# Redesigning a two-helix contact surface on an Orf172 domain protein

The target is the bacteriophage T5 Orf172 DNA-binding domain-containing protein from Nostocales, possibly only one domain of it. The binder is a 77-residue minibinder. All structures and binding outcomes here are computed predictions, not measurements, and would need experiments to confirm them.

Target sequence: MSQFVYIVRSGETNRYKIGMTKNIYQRFKKLQGTDAPYYINSIHHIKVINSRVIEKYLHNKYKSYQVKGEWFELNENLVKSVVKDMDFQGILQLAAELSIEELLELQMELIKLCHSKIAQTSEIHC

Starting binder sequence: MSEREMLEEDLFGTRILKEAYTEVHDKFKARLARLEREGAPKREIRRTEFRVEIMGALVRLKMNEEEDILKMLAALN

In the starting model, two binder helices lay against the target's helical surface. Along the first, Phe12, Ile16, Tyr21, Val24 and Phe28 met a target stretch running from Thr121 back to Leu106. Along the second, Phe50, Ile54, Ala57, Leu58 and Leu61 covered target residues between Asp87 and Leu98. Charged binder side chains framed this greasy core: Glu19 and Glu23 paired with target Lys117, Lys27 with Glu109, Arg47 with Glu102, and Arg60 with Asp87. Each round below changed the best design so far, called the reference.

1. Round 1 made the change Phe50Ile on the second helix, and it was predicted to improve binding, so it became the new reference. Phe50 had rested against the target's Ile49, Leu94, Glu97 and Leu98. Ile50 kept Leu94 and Leu98 and added Met1. A compact aliphatic side chain probably suits this oily patch at least as well as a flat ring, even though it touched fewer residues.

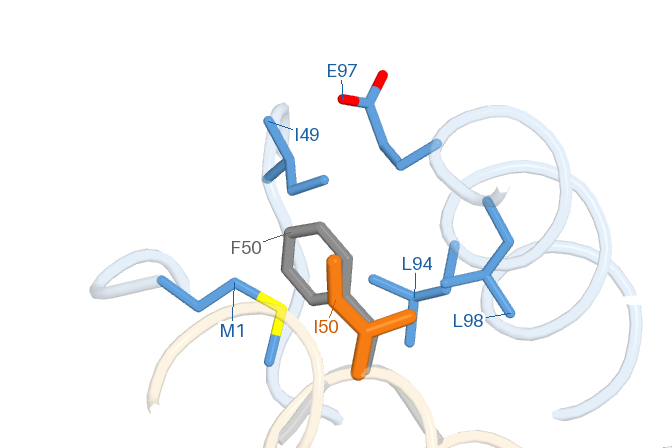
Close-up of Phe50Ile, with the old side chain in gray, the new one in orange and target residues Met1, Ile49, Leu94, Glu97 and Leu98 in blue. Throughout, dashed lines are the polar contacts of just the one model drawn; some don't hold up in repeat predictions, and the text doesn't count them.

2. Round 2 tried Lys71Ala, near the end of the second helix's contact surface, and predicted binding stayed about the same. The reference was kept. Lys71 had sat close to the target's Lys80, two positive charges side by side, while Ala71 made no lasting contact. Removing that repulsion would be expected to help, but it seems to have mattered little here.

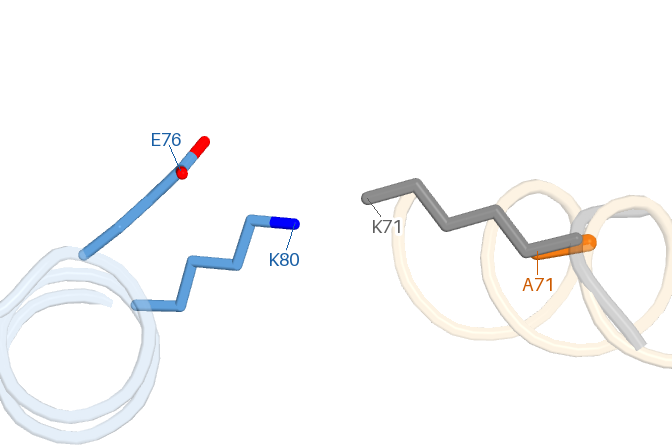
Close-up of Lys71Ala beside target residues Glu76 and Lys80.

3. Round 3 combined Ala20Gly and Glu23Asp on the first helix, and the pair was expected to be a weaker binder, so the reference stood. Ala20 had leaned on the target's Lys117, and Glu23 had touched Leu113 while forming a salt bridge with Lys117. Gly20 and Asp23 each kept only a faint touch on Leu113. Both replacements are smaller, which may explain the lost contacts, but the round cannot say which one did the harm.

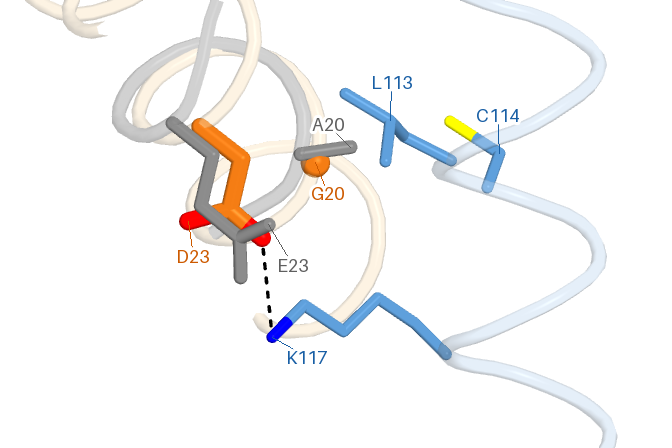
Close-up of Ala20Gly and Glu23Asp beside target residues Leu113, Cys114 and Lys117.

4. Round 4 returned to position 71 with Lys71Asn, and the modelled interaction was essentially unchanged. The reference remained in place. Asparagine is polar but uncharged, so it too removed the like charge near the target's Lys80, and it found no steady partner of its own. Together with the alanine result, this suggests that the side chain at this position has little influence.

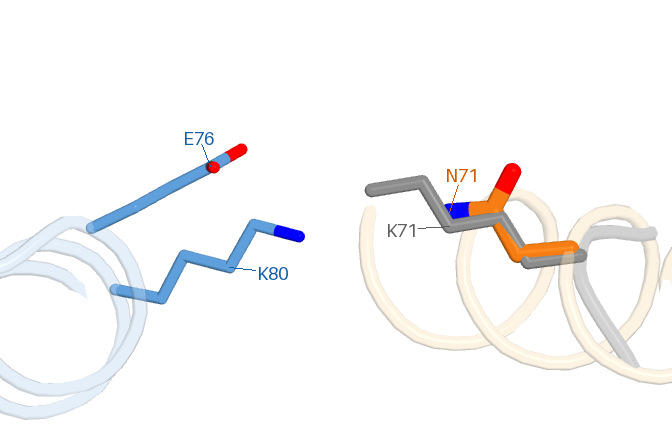
Close-up of Lys71Asn beside target residues Glu76 and Lys80.

5. Round 5 tested Arg47Tyr on the second helix, and it was predicted to impair binding; the reference was not replaced. Arg47 had hydrogen-bonded to the backbone of the target's Glu97 and formed a salt bridge with Glu102. Tyr47 only grazed Glu97, Leu98 and Glu102. The likely cost was the positive charge, which tyrosine cannot supply next to these acidic residues. A new salt bridge from neighbouring Arg46 to Glu97 did not make up for it.

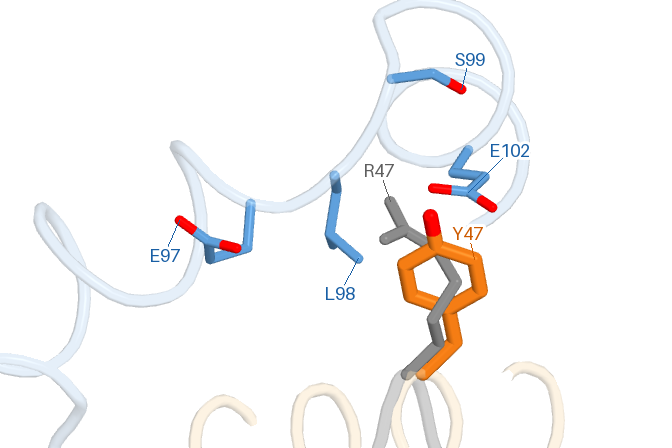
Close-up of Arg47Tyr beside target residues Glu97, Leu98, Ser99 and Glu102.

6. Round 6 made the change Glu19Gly on the first helix, with no real difference in predicted binding, and the reference carried on. In the reference, Glu19 lay against the target's Lys117 but no longer held the salt bridge seen in the starting model. Gly19, with no side chain, kept only a slight touch. Glu23 still paired with Lys117, which may be why the loss was tolerated.

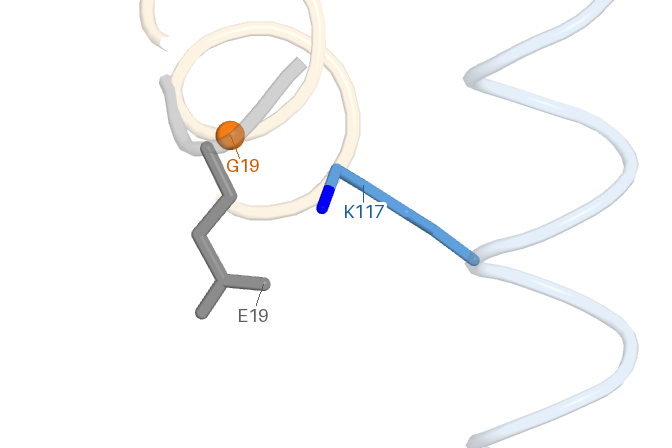
Close-up of Glu19Gly beside target residue Lys117.

7. Round 7 paired Lys27Ala on the first helix with Glu53Ser on the second, and the combination was predicted to be a far weaker binder. The reference was retained. Lys27 had formed a salt bridge with the target's Glu109, and Ala27 made no steady contact. Glu53 had lain against Lys47 and Leu94, whereas the shorter Ser53 only brushed Leu94. Both sites lost contact, so the blame could not be divided from this round alone.

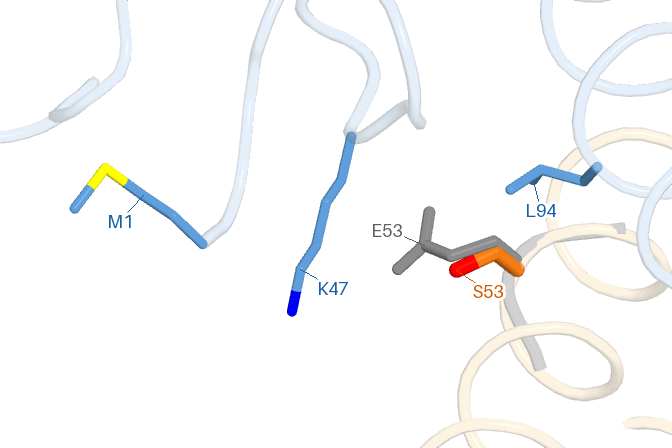
Close-up of Glu53Ser beside target residues Met1, Lys47 and Leu94.

8. Round 8 tried Glu67Asp on the second helix, and predicted binding held level, leaving the reference as it was. Glu67 had barely met the target's Lys80, while Asp67 formed a salt bridge with it. A new charge pair might be expected to help, and the contacts do not show why it did not.

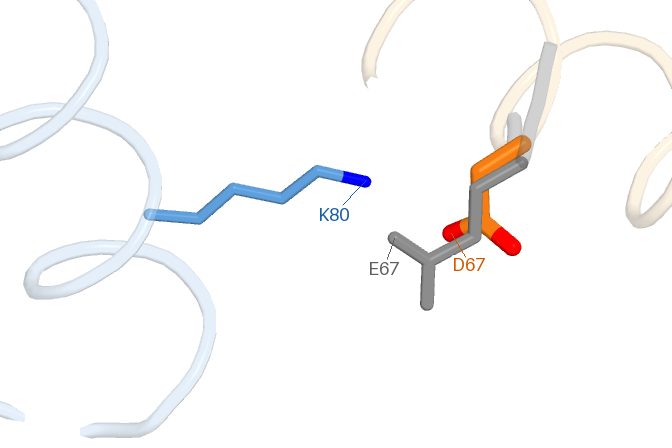
Close-up of Glu67Asp beside target residue Lys80.

9. Round 9 made the change Lys27Gln alone, and the design was expected to bind about as well as the reference, which was kept. Lys27's salt bridge with the target's Glu109 gave way to a light touch from the uncharged Gln27. That charge pair therefore seems dispensable, at least when a long polar side chain takes its place. This casts some suspicion on Glu53Ser for the large loss in round 7, though alanine at 27 was never tested alone.

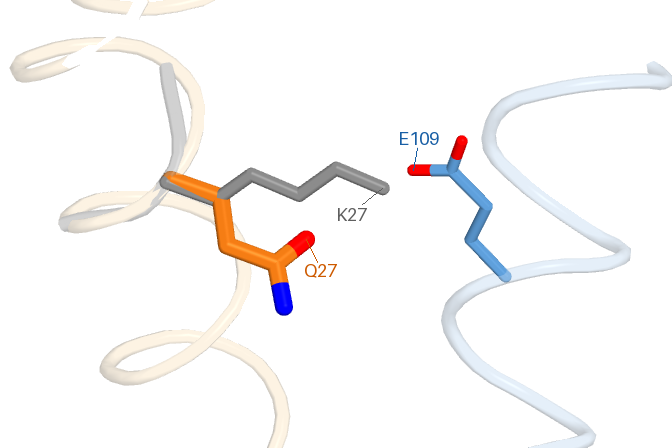
Close-up of Lys27Gln beside target residue Glu109.

10. Round 10 tested Glu49Lys on the second helix, and the modelled interaction got weaker, so the reference stayed. Glu49 had lightly touched the target's Met1 and Lys47; Lys49 touched only Met1. Reversing the charge probably replaced a mild attraction towards Lys47 with repulsion. Salt bridges that appeared elsewhere, including Glu19 with Lys117 and Arg46 with Glu97, did not rescue the design.

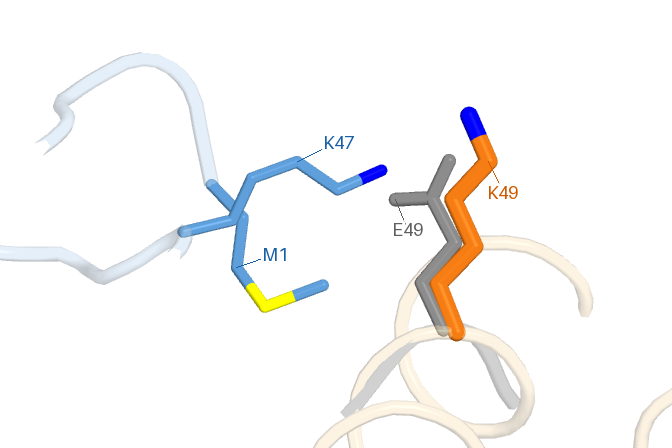
Close-up of Glu49Lys beside target residues Met1 and Lys47.

11. Round 11 revisited position 50 with Ile50Tyr, and predicted binding came out about even with the reference, which was not displaced. Ile50 had touched the target's Met1, Leu94 and Leu98. Tyr50 kept all three and added Ile49 and Glu97. The larger ring reached more of the surface without a predicted gain, so wider contact alone does not seem to be what this position needs.

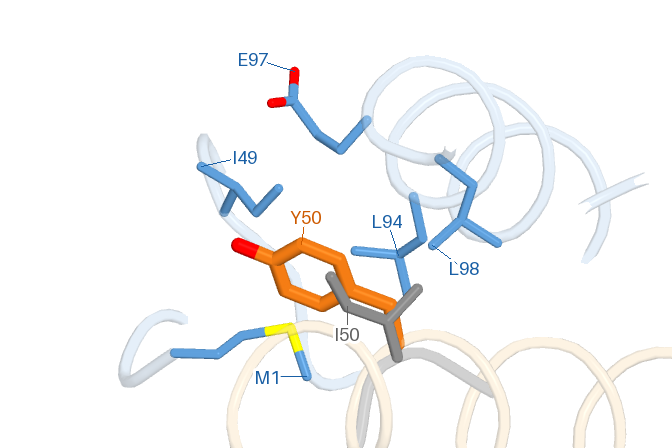
Close-up of Ile50Tyr beside target residues Met1, Ile49, Leu94, Glu97 and Leu98.

12. Round 12 combined Arg51Lys and Leu58Met on the second helix, and the pair was predicted to be a stronger binder, becoming the new reference. Arg51 had held a salt bridge with the target's Glu102. Lys51 kept it, added one with Glu105, and lay against Leu98, Glu102 and Leu106. Met58 stayed on Ile91, as Leu58 had. The richer contacts at 51 may have helped, but the two changes were never separated, so neither can claim the gain.

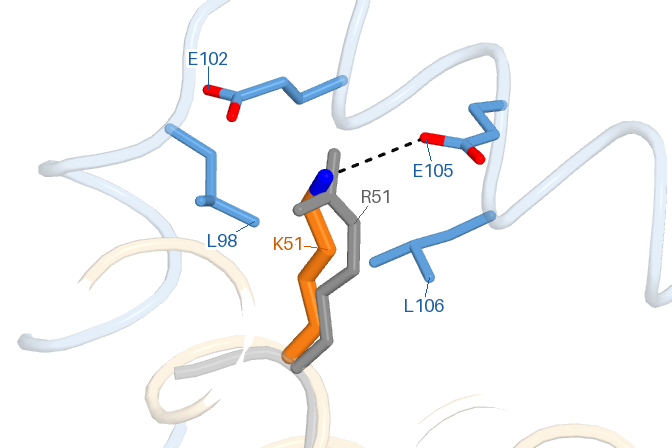
Close-up of Arg51Lys beside target residues Leu98, Glu102, Glu105 and Leu106.

13. Round 13 tried Leu61Tyr on the second helix, and it was predicted to impair binding severely; the reference was unchanged. Leu61 had rested on the target's Lys84 and Asp87. Tyr61 touched those and also Phe88 and Ile91, with hydrogen bonds to the backbone of Lys84 and Phe88. On contacts alone this looks like an improvement, so they do not explain the loss. The greater bulk may have strained the fit, but that is only a possibility.

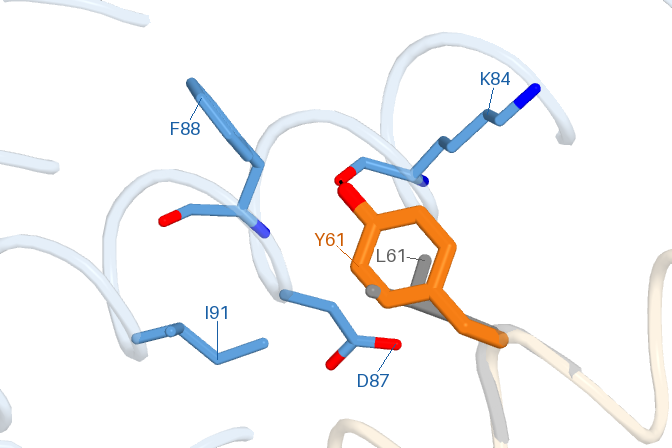
Close-up of Leu61Tyr beside target residues Lys84, Asp87, Phe88 and Ile91.

14. Round 14 made the change Ala20Thr on the first helix, with predicted binding again about the same, and the reference continued. Ala20 had only lightly touched the target's Leu110, Leu113, Cys114 and Lys117. Thr20 made firmer contact with Leu110, Leu113 and Lys117. The site evidently accepts a slightly larger side chain, but the extra contact brought no visible benefit.

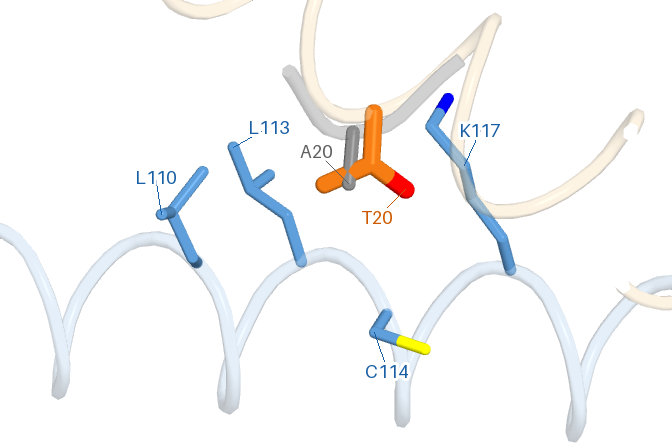
Close-up of Ala20Thr beside target residues Leu110, Leu113, Cys114 and Lys117.

15. Round 15 tested Tyr21Phe on the first helix, and the modelled interaction neither strengthened nor weakened appreciably. The reference held. Both side chains lay against the target's Leu110, and the change removes only a hydroxyl group. The aromatic ring probably does the work here, with the hydroxyl adding little.

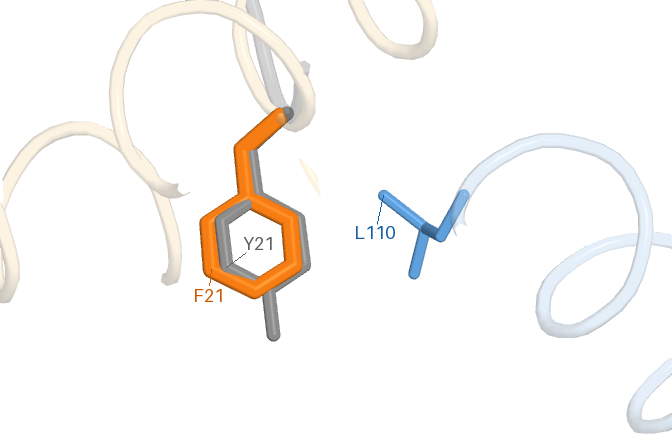
Close-up of Tyr21Phe beside target residue Leu110.

16. Round 16 made the change Val24Leu on the first helix, and it was predicted to improve binding, so it became the reference. Val24 had touched the target's Glu109 and Leu110. Leu24 kept both and reached Leu113 as well. The longer aliphatic side chain likely buries more greasy surface between the helices.

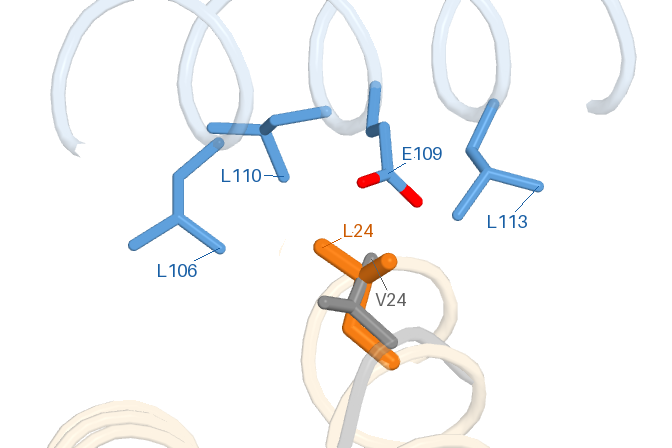
Close-up of Val24Leu beside target residues Leu106, Glu109, Leu110 and Leu113.

The round 16 design was the best overall. It carries Val24Leu, Phe50Ile, Arg51Lys and Leu58Met, and is predicted to bind far better than the starting design, with a confidently modelled interface.

Final binder sequence: MSEREMLEEDLFGTRILKEAYTELHDKFKARLARLEREGAPKREIRRTEIKVEIMGAMVRLKMNEEEDILKMLAALN

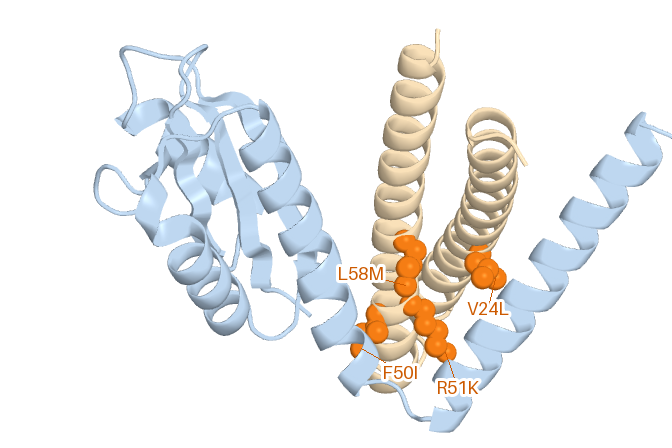
The whole final complex, with the target in pale blue, the binder in pale orange and the side chains that differ from the start as orange spheres.

What does this target want from a binder? The predictions favor a greasy core on two helices, framed by well-placed charges. On the first helix, position 24 favors leucine over valine against the target's Leu110 and Leu113, and position 21 accepts either tyrosine or phenylalanine. On the second, position 50 favors isoleucine over phenylalanine, while tyrosine merely matches isoleucine. Position 61 favors leucine, and tyrosine there is best avoided despite its extra contacts.

Among the charges, arginine at 47 is worth keeping near the target's Glu97 and Glu102, and a positive charge should stay away from position 49, close to Lys47. Lysine at 51 with methionine at 58 is a favorable pair, though their separate effects are unknown. Keeping glutamate at 53 and 23 is prudent, but the evidence for each comes from a double change. Positions 19, 27 and 71 tolerated the single changes tried, as did 67 with aspartate and 20 with threonine, so they look like poor places to seek large gains. Above all, a new contact or salt bridge is not by itself a sign of a better predicted binder.